Sequence changes in a minibinder against Head Tail Connector Protein

The target is Head Tail Connector Protein.

Target sequence: MNVDLLTMLKVDLGITAEAYNDRLYADLQAAKSYIAREGITLNETIEDDQLVVQYAAWLWRKRGGDEQSSMPRMLRYLLNNRLFSEKMRGNDDG

Starting binder: DALEEILKEAKKHVKKLEKKLKEAAENSDDDDDDPDIIKVLRYAIEFYKEFIKKLKKQIKRQRKKR

Folding the sequences together gives this model.
């Protein structure tokens, strides 16, 4: 479903070490779960891929910062746009 | 206000990605380059550039809404 998201996440965070791959992958999976909980059915589109990557990057930074930082305004806006598109399309017509 | 702050974040993100794309393209001097990095960067940059265009239009509309 998601192609090369790990690569994009590592680029976004500036992480090159392979030792972090499992944890970064876990953040990607968590991001997908949280986005789905908001009512978004993720597809393999550029928009959805960027949502997952940005959400996972936020999860990574929160964990590293030891406090619950607020969601970046851009990420919240991207989520809202995607949710609006989800509601407008009804989903099942293709 | 809020939309302008989001635009600022998006522009900063695009500049970061473009810098990384340029570095990746300059460093692929052998045949074992990493096309996945270039592909994902182009992919992301195109998305955020469109996002920025839409944001600019929304900000313009909000300023007329007074």
């Amino acid at each position: 479903m998601n192609v090369d998201l790990l690569t994009m996440l590592k680029v976004d965070l500036g992480i090159t070490a392979e030792a972090y791959n499992d944890r970064l992958y876990a953040d990607l999976q968590a991001a997908k779960s949280y986005i789905a909980r908001e009512g978004i059915t993720l597809n393999e589109t550029i928009e959805d891929d960027q949502l997952v990557v940005q959400y996972a990057a936020w999860l990574w930074r929160k964990r590293g910062g030891d406090e619950q930082s607020s969601m970046p305004r851009m990420l919240r806006y991207l989520l809202n746009n995607r949710l609006f598109s989800e509601k407008m399309r009804g989903n099942d017509d293709g | 206000d809020a939309l302008e702050e989001i635009l600022k974040e998006a522009k900063k993100h695009v500049k970061k990605l473009e810098k990384k794309l340029k570095e990746a393209a300059e460093n692929s001097d052998d045949d074992d380059d990493d096309p996945d990095i270039i592909k994902v960067l182009r992919y992301a940059i195109e998305f955020y550039k469109e996002f920025i265009k839409k944001l600019k239009k929304q900000i313009k509309r909000q300023r007329k809404k007074r």

All structures and binding outcomes described here are computed predictions, and none comes from an experiment.

In the computational screen, Tyr48→Ile/Phe51→Gln is predicted to weaken binding relative to the starting binder, which remains the template, the best design so far. Both positions lie on the binder's second helix. Tyr48 hydrogen-bonds to the target's Gln50 and Gln54, whereas isoleucine has no polar group and keeps only the contact with target Met74. Gln51 still meets the target's Met74 and Leu78 but loses its Tyr77. Either missing aromatic ring could account for the decline.

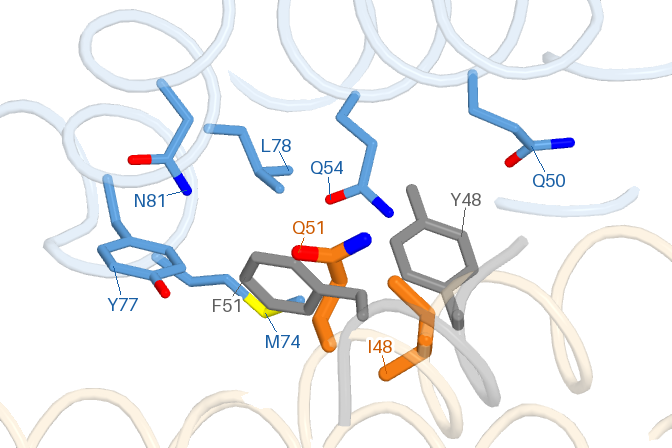
Tyr48→Ile/Phe51→Gln is shown with old side chains in gray, new ones in orange, and target residues, including Gln50, Gln54, Met74 and Tyr77, in blue. Only one of the repeated predictions is pictured each time, with dashes for its possible hydrogen bonds; the discussion ignores those that don't recur across predictions.

Taken as a whole, the Tyr48→Val/Leu55→Ile mutant is expected to bind far less tightly than the template. It cannot be placed reliably on the target, so only the old contacts offer clues. Valine cannot supply the hydrogen bonds of Tyr48, and the differently branched isoleucine may disturb the packing of position 55 against target Tyr77.

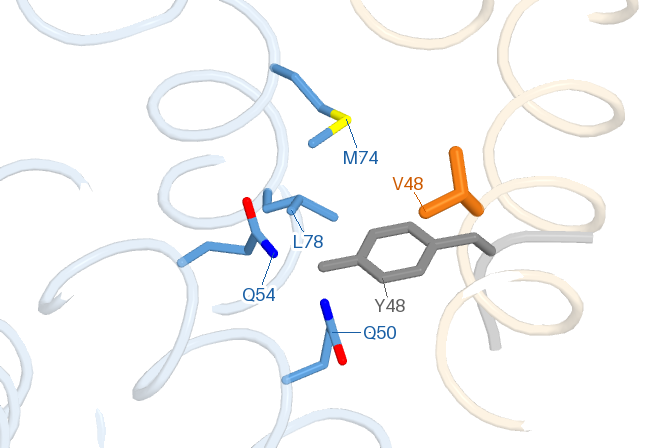
Tyr48→Val is shown with target Gln50, Gln54, Met74 and Leu78.

Phe47→Asp/Phe51→Ile, set against the template, gives much weaker predicted binding, with no dependable model of the complex. The two phenylalanines sit one helical turn apart, Phe47 against the target's Ile46, Glu47, Gln50 and Leu78, and Phe51 against its Met74, Tyr77 and Leu78. Aspartate would bring a negative charge into this largely nonpolar patch, close to target Glu47, which is probably costly.

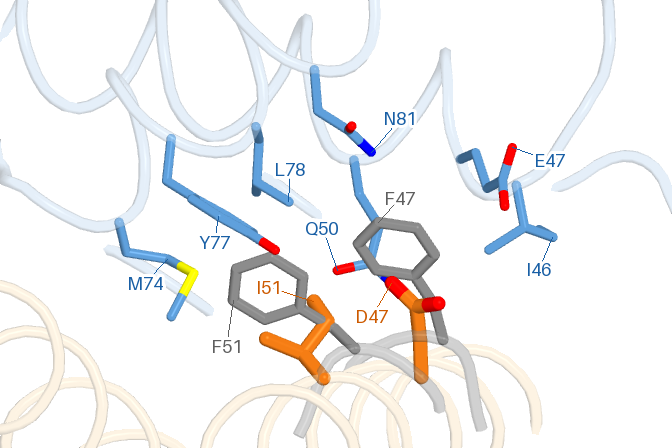
Phe47→Asp/Phe51→Ile appears beside target Ile46, Glu47, Tyr77 and Leu78.

The predicted effect of Ile37→Met/Ala44→Leu/Phe47→Tyr is a large reduction in binding, and the mutant's position is uncertain. In the template, Ile37 touches target Val11 and Ala44 touches target Met8. Extra bulk at 44 or a hydroxyl on the ring at 47 might crowd the interface, but the three mutations cannot be separated.

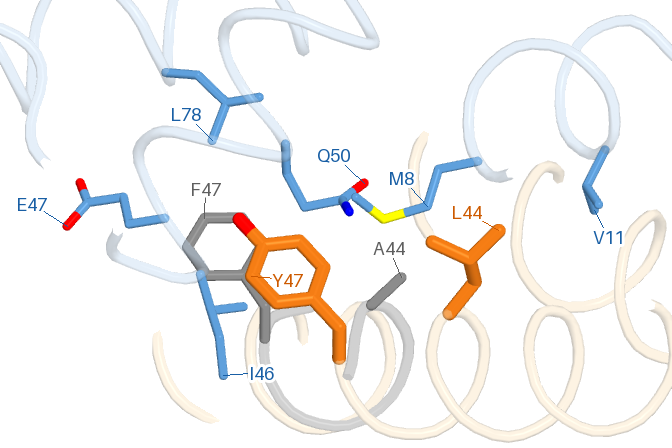
Ala44→Leu/Phe47→Tyr is drawn with target Met8, Val11, Ile46 and Gln50.

For the Tyr43→Val/Phe47→His/Phe51→Tyr mutant, computed affinity declines sharply, and no trustworthy arrangement emerges. Valine shortens a side chain that rests on target Ile46, while both phenylalanines give way to more polar rings. Aromatic character alone may not be enough here, since burying a polar group costs energy unless it finds a partner.

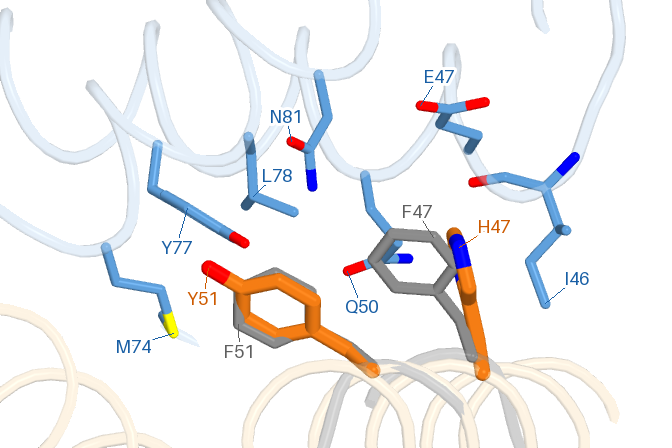
Phe47→His/Phe51→Tyr is overlaid on the template's pose, near target Ile46, Gln50, Tyr77 and Leu78.

In the screen, Leu3→Val/Glu5→Asp/Leu55→Gly is predicted to weaken binding. Leu3 on the first helix and Leu55 on the second both lean on target Tyr77, and neither smaller replacement holds a steady contact. Asp5 preserves the salt bridge to target Arg73, while the binder's Lys16 and Lys20 lose contacts. Reduced packing is a plausible cause, perhaps compounded by glycine's tendency to destabilize helices.

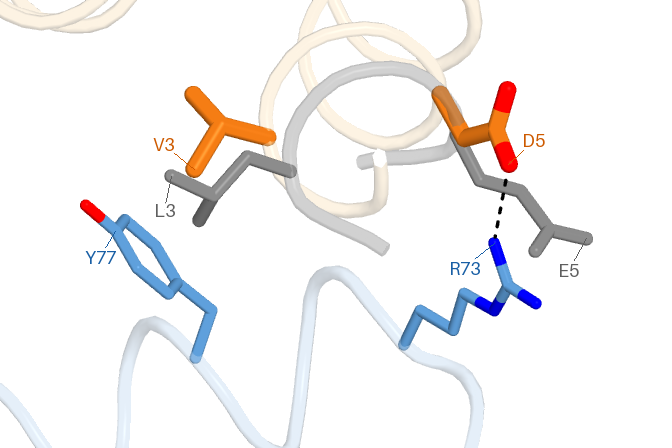
Leu3→Val/Glu5→Asp is shown with target Arg73 and Tyr77.

The Ile37→Arg/Val40→Ala mutant is expected to bind more tightly than the template, and it takes over that role. Arg37 keeps the packing against target Val11 and adds a hydrogen bond to the backbone of target Ile15, as suits a long carbon chain with a polar tip. Val40 touches only target Met8, yet the smaller Ala40 meets the target's Thr7, Met8 and Val11, suggesting that the second helix settles closer. The binder's Lys39 also reaches target Val3, and its Lys16 gives up a hydrogen bond but escapes the like charge of target Arg61. Neither mutation can be credited alone.

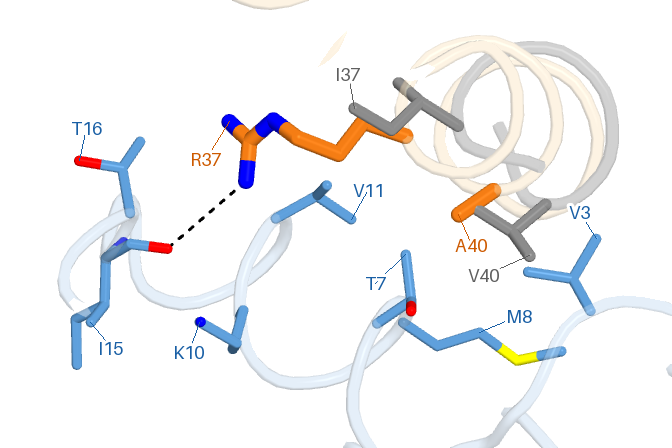
Ile37→Arg/Val40→Ala appears with target Thr7, Met8, Val11 and Ile15.

Tyr43→Ser/Ala44→Tyr, compared with this new template, is predicted to bind much more weakly. Ser43 keeps target Ile46 but loses target Met1. Ala44 only grazes target Gln50, whereas Tyr44 presses against the target's Met8, Ile46 and Gln50. Meanwhile Arg37 loses its hydrogen bond, and Lys39 and Ala40 lose target Val3 and Val11, respectively. The large ring may prop the helix away, gaining contacts at its neighbors' expense.

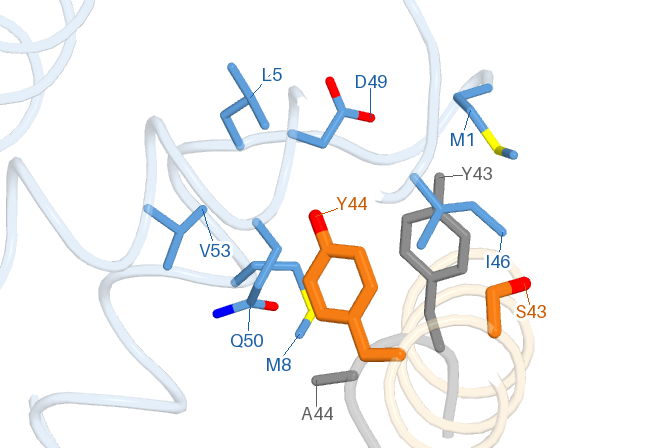
Tyr43→Ser/Ala44→Tyr is drawn with target Met1, Met8, Ile46 and Gln50.

The modelled effect of Glu5→Ile/Arg37→Phe is reduced binding. Ile5 still touches target Arg73 and Phe37 still touches target Val11, but the salt bridge at 5 and the hydrogen bond at 37 are gone. Nonpolar packing apparently does not make up for the two polar interactions.

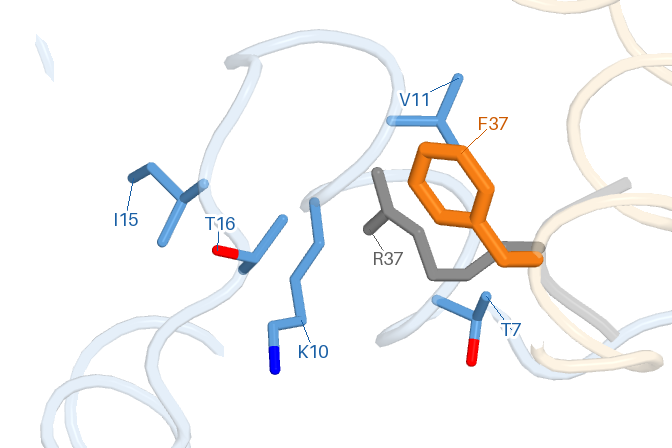
Arg37→Phe is shown near target Val11, Ile15 and Thr16.

For the Lys20→Ala/Ala40→Arg/Tyr48→Lys mutant, predicted affinity falls steeply, leaving no reliable structure to inspect. Lys20 only brushes the target in the template, so the other sites are likelier causes. Arginine is probably too large for the space Ala40 occupies, and lysine puts a charge where a ring lies against target Gln54 and Met74.

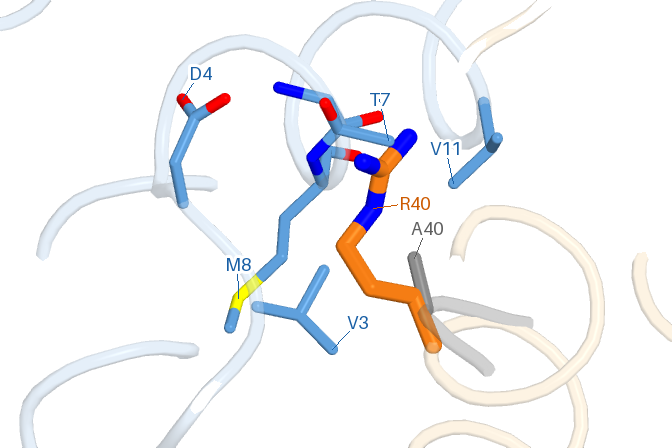
Ala40→Arg is overlaid on the template's pose, beside target Thr7, Met8 and Val11.

In the screen, Glu9→Arg/Tyr43→Trp/Tyr48→Trp is predicted to weaken binding greatly, and the binder's placement is unresolved. Glu9 hydrogen-bonds to the backbone of target Met74, and arginine there might both lose that bond and repel nearby target Arg73. The tryptophans also add bulk, at 43 near target Ile46 and at 48 near target Gln50, so this mutant cannot tell us which change is harmful.

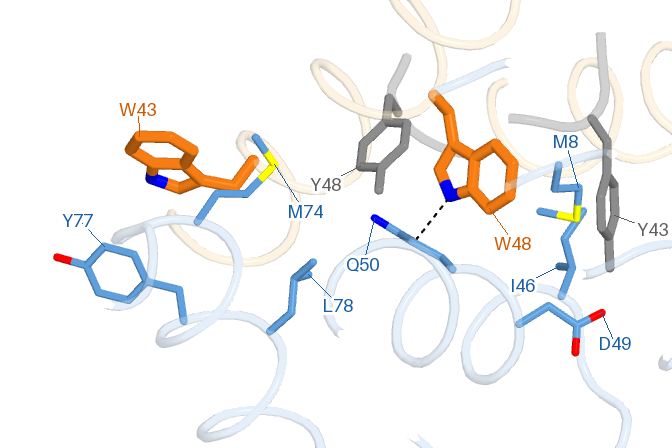
Tyr43→Trp/Tyr48→Trp appears with target Met8, Ile46, Gln50 and Met74.

Taken together, Leu3→Ala/Ala40→Gly/Phe47→Tyr is expected to leave binding far weaker than the template's, with no convincing bound position. Alanine shortens the reach toward target Tyr77, and glycine removes the methyl group facing target Thr7, Met8 and Val11. Tyrosine at 47 again accompanies a large loss, though again alongside other mutations.

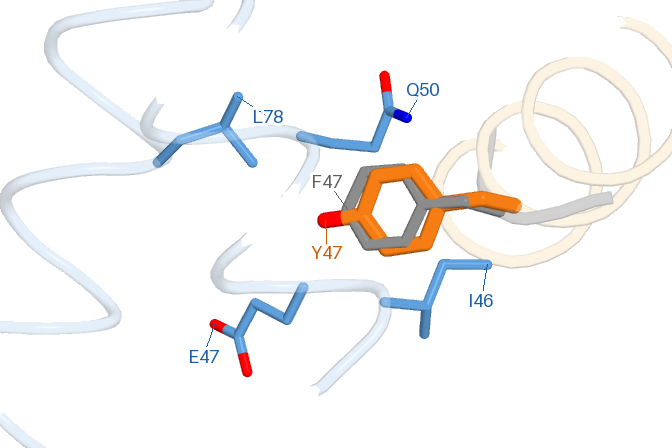
Phe47→Tyr is overlaid on the template's pose, with target Ile46, Glu47, Gln50 and Leu78.

Tyr43→Met/Tyr48→Trp, set against the template, gives stronger predicted binding, and both mutations are carried forward. Trp48 keeps a hydrogen bond to target Gln50 and loses the one to target Gln54, but still lies against the target's Gln54 and Met74 and now reaches its Leu78. Flexible Met43 retains target Ile46 and trades target Met1 for Val3. The broader ring plausibly covers more nonpolar surface while still donating a hydrogen bond. Trp48 also occurs in the poorly rated mutant with Arg9 and Trp43, a reminder not to discard a mutation because one combination fares badly.

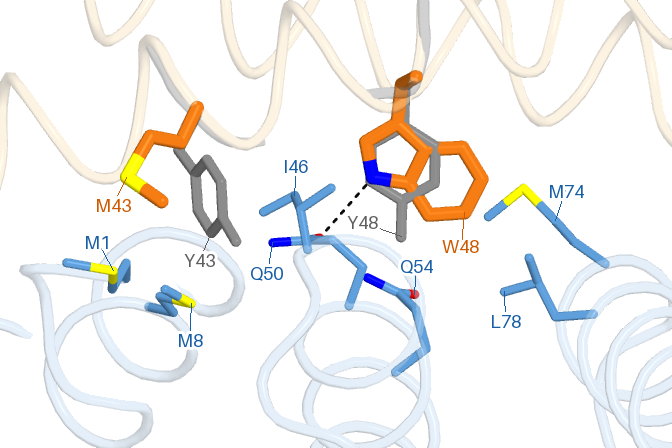
Tyr43→Met/Tyr48→Trp is drawn with target Ile46, Gln50, Gln54, Met74 and Leu78.

The predicted effect of Asp36→Asn/Lys39→Met/Ala40→Ile is a large drop in binding. The binder shifts: position 39 moves from target Val3 to target Tyr77, and position 40 from the target's Met8 and Val11 to its Asn81. Position 36, already peripheral, has no steady contact, and Arg37 loses target Val11 and Ile15. Branched isoleucine may not fit where alanine does.

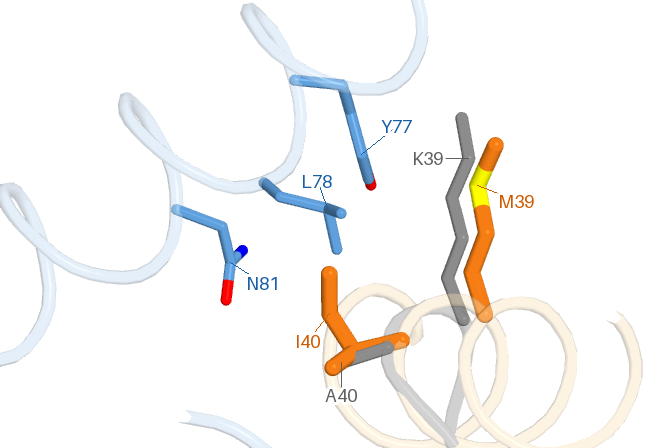
Lys39→Met/Ala40→Ile is shown near target Tyr77, Leu78 and Asn81, with the template overlaid on the mutant's pose.

For the Glu5→Tyr/Phe47→Ile mutant, computed affinity declines greatly. The binder docks differently, with position 5 leaving the edge of target Arg73 for target Met1. Ile47 keeps the target's Gln50 and Leu78 but exchanges its Ile46 and Glu47 for Gln54 and Met74. This fits a role for Phe47 in orienting the binder, although Tyr5 may contribute.

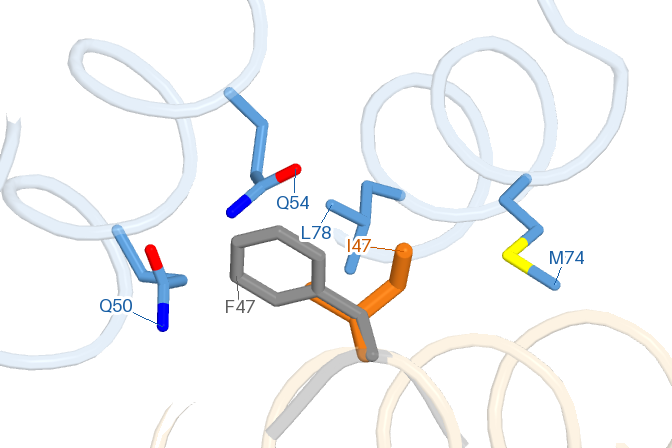
Phe47→Ile is shown near target Gln50, Gln54, Met74 and Leu78, with the template overlaid on the mutant's pose.

In the screen, Ala40→Leu/Leu55→Phe is predicted to weaken binding severely. Phe55 touches target Tyr77 just as leucine does. Leu40 keeps target Met8 and picks up target Val3 and Thr7, but loses target Val11. Arg37 also loses its hydrogen bond, and the binder's Leu3 and Lys39 lose their packing. Crowding at 40 is again a reasonable inference.

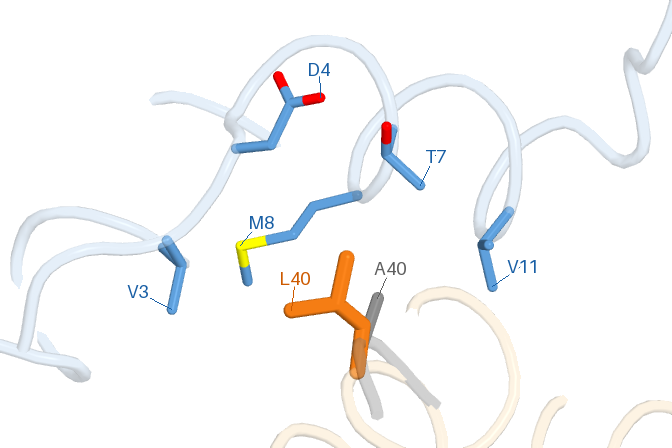
Ala40→Leu appears with target Val3, Thr7, Met8 and Val11.

The His13→Phe/Asp36→Asn/Arg37→Asp mutant is expected to bind far less tightly than the template, and its complex is too uncertain to interpret. Phenylalanine cannot reproduce the hydrogen bond from His13 to target Asp12. Aspartate lacks both arginine's reach toward target Val11 and Thr16 and its ability to donate a hydrogen bond to the backbone of target Ile15. Either loss could matter, while Asp36 has little contact to lose.

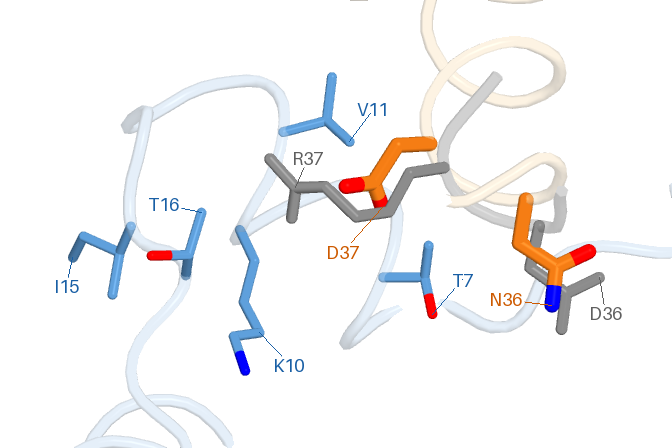
Asp36→Asn/Arg37→Asp is drawn with target Thr7, Val11, Ile15 and Thr16.

Ile6→Leu/Asp34→Ala/Asp36→Gln, compared with the template, is predicted to bind more strongly and is kept. Leu6 meets the same target residues as isoleucine, Arg73, Met74 and Tyr77, but nearby Glu5 and Glu9 of the binder now pack against that arginine, with Glu9 forming a salt bridge. Position 34 has no steady contact before or after, position 36 still only skims the target, and Arg37 loses its hydrogen bond. A better-seated first helix or the removal of two negative charges may help, but the contacts do not settle the cause.

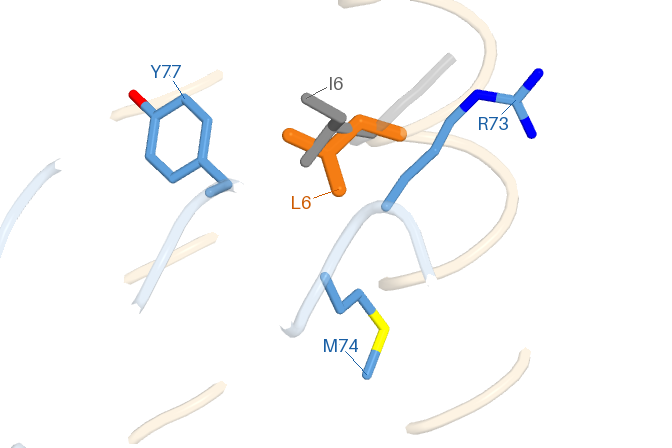
Ile6→Leu is shown with target Arg73, Met74 and Tyr77.

This last mutant is the best design overall, with a confidently modelled interface and far stronger predicted binding than the start. It carries Ile6→Leu/Asp34→Ala/Asp36→Gln/Ile37→Arg/Val40→Ala/Tyr43→Met/Tyr48→Trp.

Final binder: DALEELLKEAKKHVKKLEKKLKEAAENSDDDDDAPQRIKALRMAIEFWKEFIKKLKKQIKRQRKKR

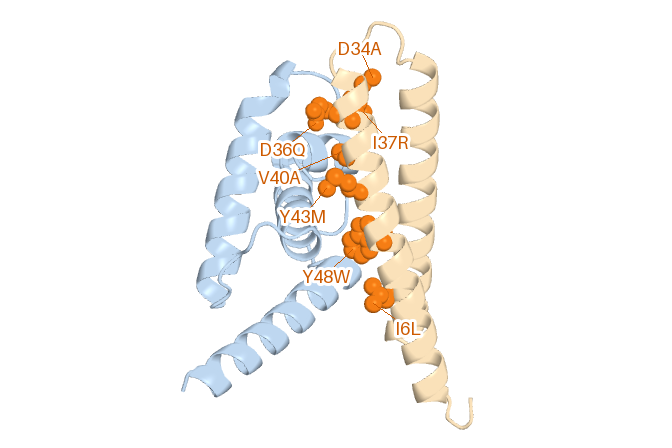
The whole final complex shows the target in pale blue, the binder in pale orange, and side chains that differ from the start as orange spheres.

Because every mutant combines changes, the preferences of single positions remain inferences. The predictions favor an aromatic core on the binder's second helix: phenylalanine at 47 against target Ile46 and Leu78, phenylalanine at 51 against target Tyr77 and Leu78, and a large ring at 48 that covers target Met74 while hydrogen-bonding to target Gln50, as tryptophan does. They favor small alanines at 40 and 44, near target Met8, flexible methionine at 43 against target Val3 and Ile46, and arginine at 37 along target Val11, although its hydrogen bond appears dispensable.

On the first helix, they favor a nonpolar residue such as leucine at 6, glutamates at 5 and 9 beside target Arg73, and a hydrogen-bonding residue at 13 near target Asp12. They argue against adding bulk at 40 or 44, replacing either core phenylalanine, removing the ring at 48, reversing the charge at 9 or 37, and introducing glycine into the contacting helix.